Biochemist: An aspartate in one of the target's helices pairs with arginines on our starting minibinder. The target is a bacterial bifunctional deaminase-reductase C-terminal domain-containing protein from Actinomycetes.

Target sequence: MRTLLGDTSYTWPAGPWVRATMVSTADGSAHGPDGLSGTINNATDKELFNRLRDTADVILVGGGTARAEGYGPVTTPIVVVAHGFPADLAWATVVSGEPRSIITGMYEDGYQHIHVEGGPHLLTDLLTAGVVDELCVTYTPALVGGSYGRITAGPDLSVGLTLASLAEDDGTLFARWLVNR

Starting binder: QLSRREKLRKALRHSEIQLRRLRKGSISHEQARAFLKAMSDLIGDFDVSDDDDDESDEKDLESFIKYLKRELKKA

Predicted structure:
């Protein structure tokens, strides 16, 4: 991975911090033809993603993404946003409610570094609530066309970003953005 | 990869949160048993009780927390 701009160490700032990661094709698809993000990333993205998981205090993910991507237990705790206590997610902590209340509850539980792993609807809800500090997007050098979903979904957004770093590996771009408030 | 010390610290923090949630009714006993099984499998060297009554579930989680604290002192 080659640094083009800024600090590409992906360390966590001191104190509470919400970092979201997403993958997109060059033409804006969050998924490949199979409906999964894993078919559009590369080995370097997978290694970075796993490192960000390992260095976070907690993972936050939507129920739809947890099911579609086949989530299961890992050493970093996983919190899933879903209603009720579905049996297929019993291995995780399941929460529901307003996005700000979910994040505040995680801080009260003692988590500071929160890694948001999507999906697009959860990311949109968290951005709308103003609780995301950093957005990391991996741009794969591919055009898939079609009518696949984007990294955000649901209501309209108007959220500005400030570029913090950019890296490259084998044509894949790794952008780190601070979310403007 | 996380070091063993870091894995133990994360497991301890999460287990203490789950115990608090179990005691206040924010998670079910079934969820607490599933959590304990998954976390003990990841950490290793801890035998989960075969008893499935509510009183044993809380005690099993407390025992796991004590085990994690002991392992952290060794690390």
């Amino acid at each position: 991975m080659r640094t083009l701009l800024g600090d590409t160490s992906y360390t966590w700032p001191a104190g509470p911090w919400v970092r979201a990661t997403m993958v997109s094709t060059a033409d804006g698809s969050a998924h490949g033809p199979d409906g999964l993000s894993g078919t559009i990333n590369n080995a370097t993205d997978k290694e970075l993603f796993n490192r960000l998981r390992d260095t976070a205090d907690v993972i936050l993910v939507g129920g739809g993404t947890a099911r579609a991507e086949g989530y299961g237990p890992v050493t970093t705790p996983i919190v899933v946003v879903a209603h009720g206590f579905p049996a297929d997610l019993a291995w995780a902590t399941v929460v529901s409610g307003e996005p700000r209340s979910i994040i505040t509850g995680m801080y009260e539980d003692g988590y500071q570094h929160i890694h948001v792993e999507g999906g697009p609807h959860l990311l949109t809800d968290l951005l709308t609530a103003g609780v995301v500090d950093e957005l990391c997007v991996t741009y794969t050098p591919a055009l898939v066309g079609g009518s696949y979903g984007r990294i955000t979904a649901g209501p309209d957004l108007s959220v500005g970003l400030t570029l913090a770093s950019l890296a490259e590996d084998d044509g894949t771009l790794f952008a780190r953005w601070l979310v403007n408030r | 990869q996380l070091s063993r010390r870091e894995k133990l610290r994360k497991a301890l923090r999460h287990s203490e949160i789950q115990l608090r949630r179990l005691r206040k009714g924010s998670i079910s006993h079934e969820q607490a048993r599933a959590f304990l099984k998954a976390m003990s499998d990841l950490i290793g060297d801890f035998d989960v009780s075969d008893d499935d009554d509510d009183e044993s579930d809380e005690k099993d989680l407390e025992s796991f927390i004590k085990y994690l604290k002991r392992e952290l002192k060794k690390a």

Structural biologist: That is Asp109. The binder's first helix lies against it, while the second faces loops around Pro73 and Ala90. Residues we number above 50 belong to the target, and the rest to the binder. All structures and binding outcomes here are computed, not measured.

Biochemist: We begin with K10E+R13H+A34K. Lys10 hydrogen-bonds to Ala56's backbone, Arg13 to Gly110's while pairing with Asp57, and Ala34 rests on Ala90.

Structural biologist: This is predicted to impair binding, and no reliable pose emerges. Removing positive charge and adding glutamate near Asp57 may be unfavorable, though the edits cannot be separated.

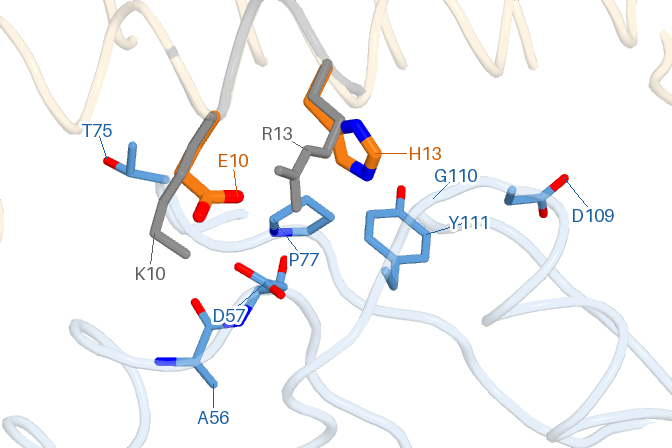
K10E and R13H laid onto the earlier pose near Ala56 and Asp57, with old side chains gray, new ones orange and target residues blue. Only one of the repeated predictions is pictured each time, with dashes for its possible hydrogen bonds; some don't hold up in repeat predictions, and the text doesn't count them.

Biochemist: What about I17V+A34G? Ile17 lies against Asp109 and Tyr111, and Ala34 against Ala90.

Structural biologist: Predicted binding is essentially unchanged, so we keep the start. Val17 retains those partners, while Gly34 only grazes Ala90 and Trp91. The lost methyl groups seem dispensable.

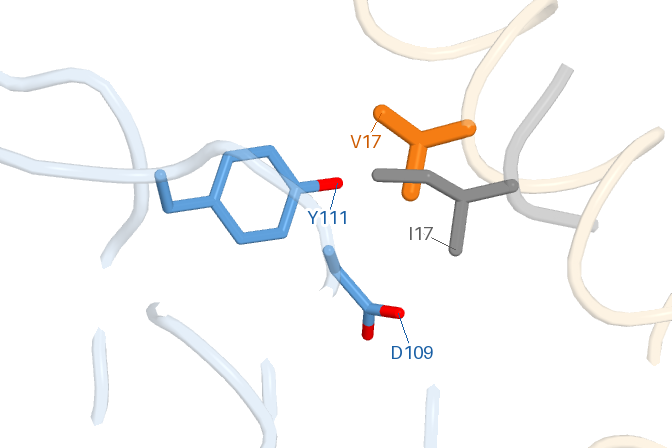
I17V beside target Asp109 and Tyr111.

Biochemist: In R20K+R21E+Q31E, both arginines start out paired with Asp109, and Gln31 leans on Phe85.

Structural biologist: That is a poorer predicted binder, with no dependable placement. Glutamate at 21 could repel Asp109, but the other edits may contribute.

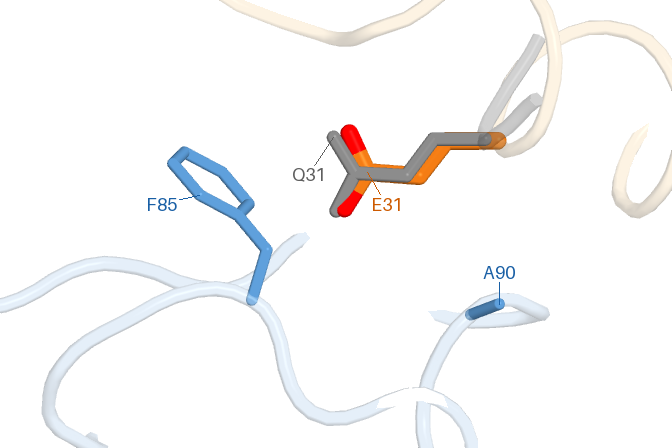
Q31E near target Phe85 and Ala90.

Biochemist: And L2N+K10R+L42Y? Leu2 touches Asp54, Lys10 bonds to Ala56's backbone, and Leu42 sits on Pro73 and Val74.

Structural biologist: A predicted loss, with the pose uncertain. Arginine preserves the charge, so shape may matter at 10, or tyrosine may be too bulky at 42.

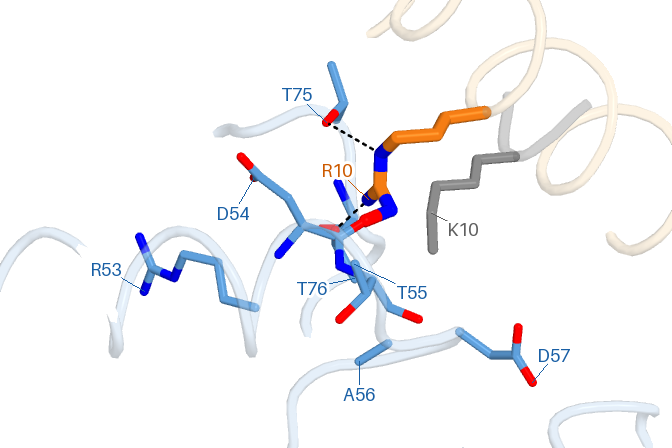
K10R near target Asp54, Ala56 and Thr76.

Biochemist: Next comes Q1S+L2I+A38V. Gln1 brushes Asp54, Leu2 rests against it, and Ala38 meets Pro73.

Structural biologist: Expected binding holds level, and the edits are dropped. Each replacement keeps its partner, suggesting tolerant positions. Lys10 adds a hydrogen bond to Thr76 without evident benefit.

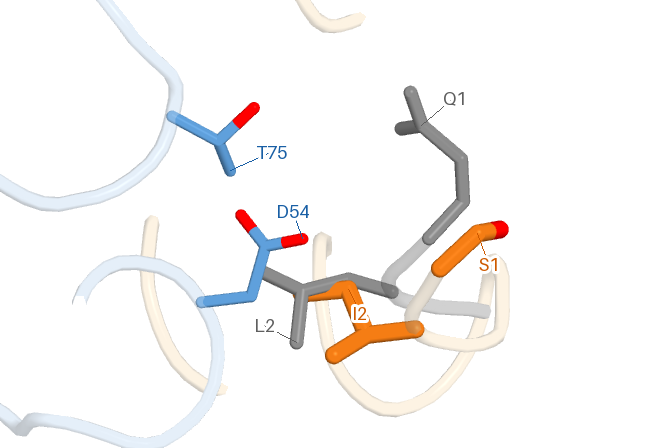
L2I and Q1S near target Asp54 and Thr75.

Biochemist: How does R13E+R20Q+Q31R fare? Arg13 engages Asp57 and Gly110, Arg20 pairs with Asp109, and Gln31 contacts Phe85.

Structural biologist: It is expected to hurt, and the binder finds no convincing position. Trading arginines for an acid and an amide probably suits those aspartates poorly, although Arg31 could also interfere.

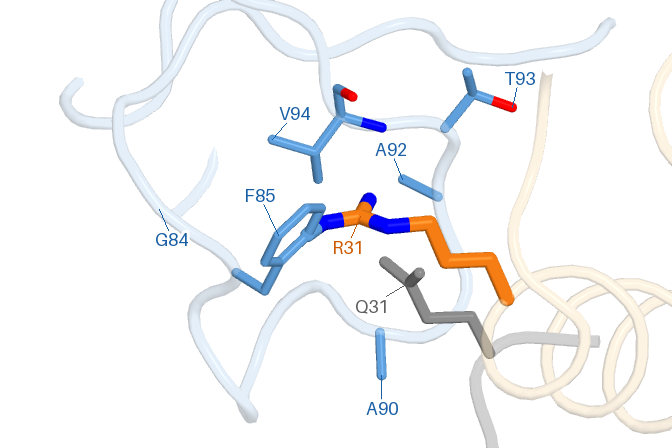
Q31R near target Phe85, Ala90 and Ala92.

Biochemist: Then L2M+R21K+A38Y, at residues contacting Asp54, Asp109 and Pro73, respectively?

Structural biologist: Neither a predicted gain nor a loss, so the start remains our base. Met2 also reaches Thr75, Lys21 preserves the salt bridge, Tyr38 extends to Ala90 and Trp91, and Lys10 again bonds to Thr76. Extra contact alone apparently buys little.

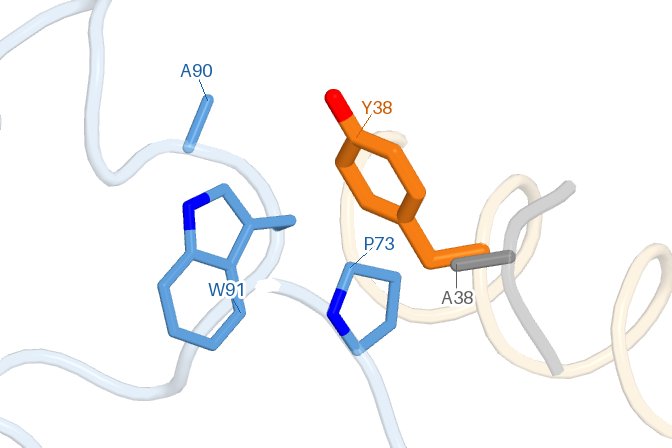
A38Y beside target Pro73, Ala90 and Trp91.

Biochemist: Consider K7I+I17R+A34L. Lys7 lies on Thr75, Ile17 on Asp109 and Tyr111, and Ala34 on Ala90.

Structural biologist: The combination is predicted to impair binding and leaves the pose unresolved. Positions 17 and 34 tolerated shrinking, so larger side chains may crowd them, but losing Lys7 could matter too.

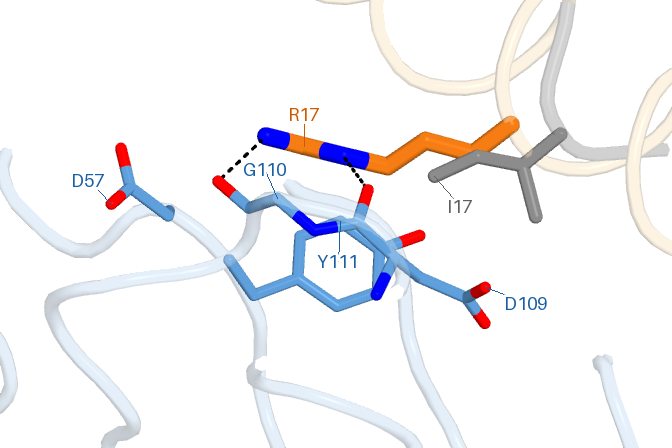
I17R near target Asp109 and Tyr111.

Biochemist: Now R13H+I17V+R21H. Arg13 engages Asp57 and Gly110, Ile17 contacts Asp109 and Tyr111, and Arg21 pairs with Asp109.

Structural biologist: This round gives a large predicted gain and becomes the best design so far. His13 hydrogen-bonds to Asp109's backbone and nestles against Gly110 and Tyr111. Val17 keeps its partners, His21 touches and hydrogen-bonds to Asp109, and Lys10 bonds to Thr76.

Compact polar rings may fit here better than flexible arginines, even at the cost of salt bridges. No edit earns sole credit, and R13H also appeared in the first round's loss, so context seems important.

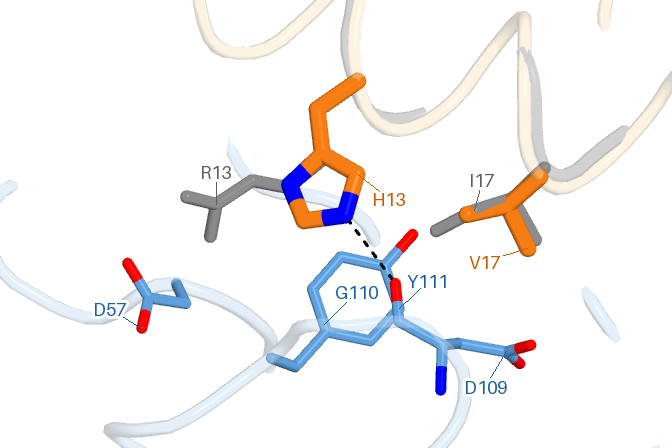
R13H and I17V near target Asp109, Gly110 and Tyr111.

Biochemist: On that design, what does Q1S+Q31N do? Gln1 skims Asp54, and Gln31 rests on Phe85.

Structural biologist: It is predicted to improve binding, and we carry both edits forward. Ser1 remains marginal, while Asn31 keeps Phe85 and hydrogen-bonds to the backbones of Ala90 and Ala92. The shorter amide is the likelier cause, since Q1S appeared in a neutral round, but it is not isolated.

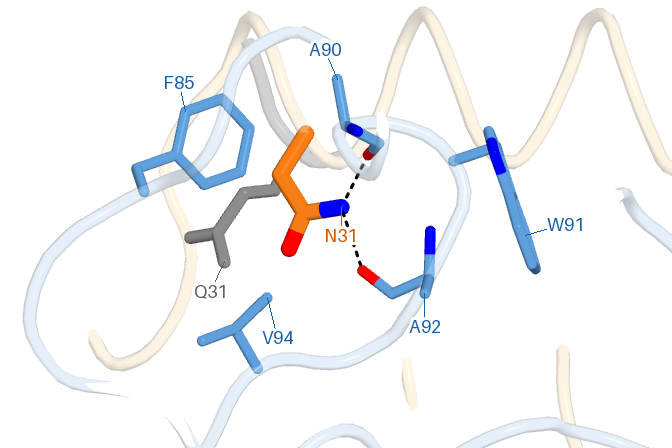
Q31N among target Phe85, Ala90 and Ala92.

Biochemist: With E30M+F35M, we replace Glu30, which touches Phe85, and Phe35, which hardly reaches Ala90 and Trp91.

Structural biologist: Predicted binding barely moves, so neither is kept. Met30 has no lasting target contact, while Met35 settles against Trp91, Ala92 and Thr93. The effects might cancel, or both might be small.

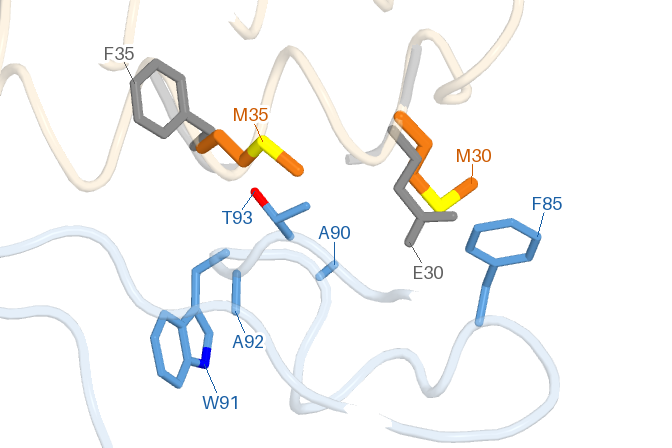
F35M and E30M near target Phe85, Trp91 and Ala92.

Biochemist: What of H13Q+Q18R+R20E? His13 engages Asp109, Gly110 and Tyr111, Gln18 hydrogen-bonds to Thr93, and Arg20 pairs with Asp109.

Structural biologist: It is a poorer predicted binder than the best design so far. Gln13 retains only Tyr111, and Glu20 loses steady contact. Arg18 keeps Thr93 and bonds to Trp91's backbone. Elsewhere, Met39 gains Thr75, but Leu2 loses it, His14 loses its Tyr111 bond, and Glu30 leaves Phe85. A loosened hold around Asp109 plausibly outweighs the additions.

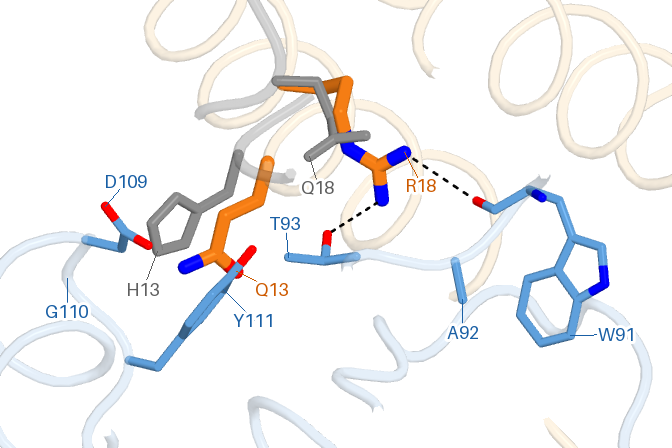
H13Q and Q18R near target Trp91, Thr93, Asp109 and Tyr111.

Biochemist: Take H14Q+F35V+L42I. His14 touches Pro77 and hydrogen-bonds to Tyr111, Phe35 grazes Ala90 and Trp91, and Leu42 covers Pro73 and Val74.

Structural biologist: These are expected to help, giving a new best design so far. Gln14 keeps Pro77 without the Tyr111 bond, Val35 meets Ala92, and Ile42 adds Thr75. Asn31 also bonds to Val94's backbone. Compact branched side chains may seat the second helix better, though individual contributions are unknown.

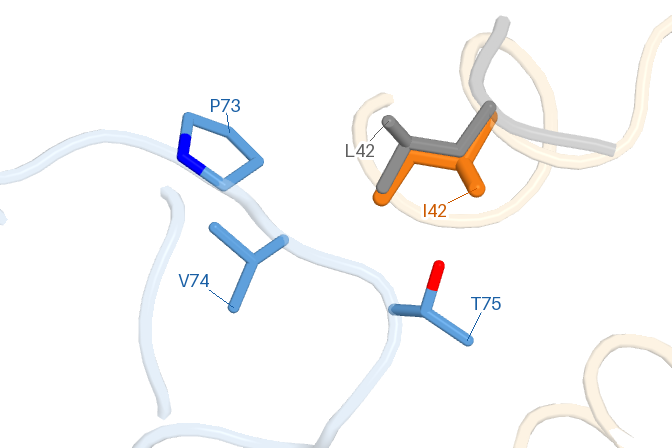
L42I against target Pro73, Val74 and Thr75.

Biochemist: And N31V+A34L+I42M? Asn31 touches Phe85 and bonds to the backbones of Ala90, Ala92 and Val94. Ala34 meets Ala90, and Ile42 spans Pro73 through Thr75.

Structural biologist: The predicted loss is large, and no trustworthy pose remains. Valine's side chain cannot make asparagine's hydrogen bonds. Leu34, present in an earlier loss too, may crowd Ala90, and Met42's role is unclear.

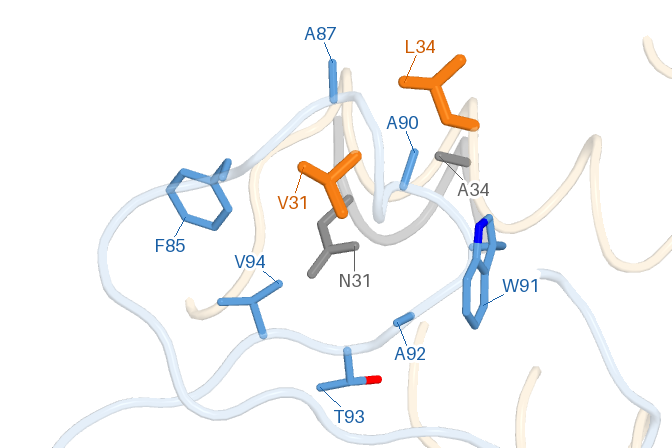
N31V and A34L near target Phe85, Ala90, Ala92 and Val94.

Biochemist: What happens with L2M+K10Q? Leu2 contacts Asp54 and Thr75. Lys10 touches Thr75 and hydrogen-bonds to Thr76 and the backbones of Asp54 and Ala56.

Structural biologist: The pair is expected to hurt. Met2 keeps its partners, while Gln10 bonds to the Ala56 and Thr76 backbones but loses Asp54 and Thr75. Since L2M appeared in a neutral round, lysine's reach and charge are the likelier loss.

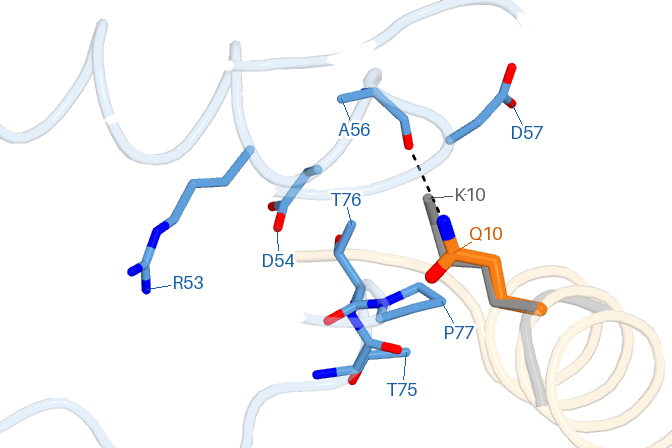
K10Q near target Asp54, Ala56 and Thr76.

Biochemist: Which design is best overall?

Structural biologist: The one carrying Q1S+R13H+H14Q+I17V+R21H+Q31N+F35V+L42I, a far better predicted binder than the start, with a confidently modelled interface.

Final binder: SLSRREKLRKALHQSEVQLRHLRKGSISHENARAVLKAMSDIIGDFDVSDDDDDESDEKDLESFIKYLKRELKKA

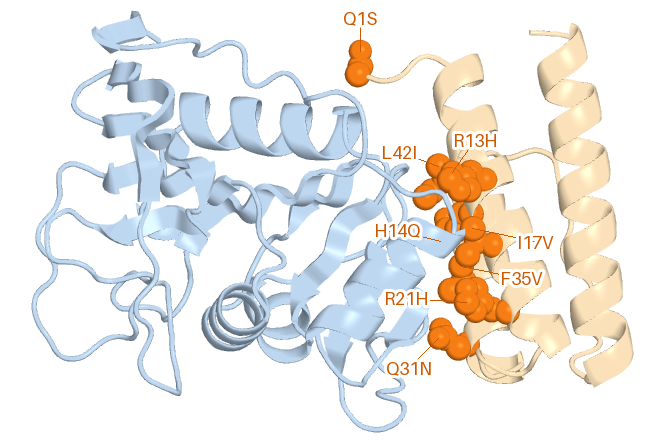
The final complex, with the target pale blue, the binder pale orange and side chains that differ from the start as orange spheres.

Biochemist: So what does this target want from a binder?

Structural biologist: On the first helix, the predictions favor His13, Val17, Arg20 and His21 around the target's Asp109 to Tyr111, with Lys10 reaching backbone near Asp54 and Ala56. On the second, they favor a short amide, Asn31, for backbone hydrogen bonds, a small residue at 34, and branched hydrophobic Val35 and Ile42 against Ala92 and the Pro73 loop. Positions 1, 2 and 38 look permissive.

They disfavor acids at 10, 13, 20 or 21, bulk at 17 or 34, and replacing Lys10 or Asn31. Because edits always came in groups, each of these preferences is an inference.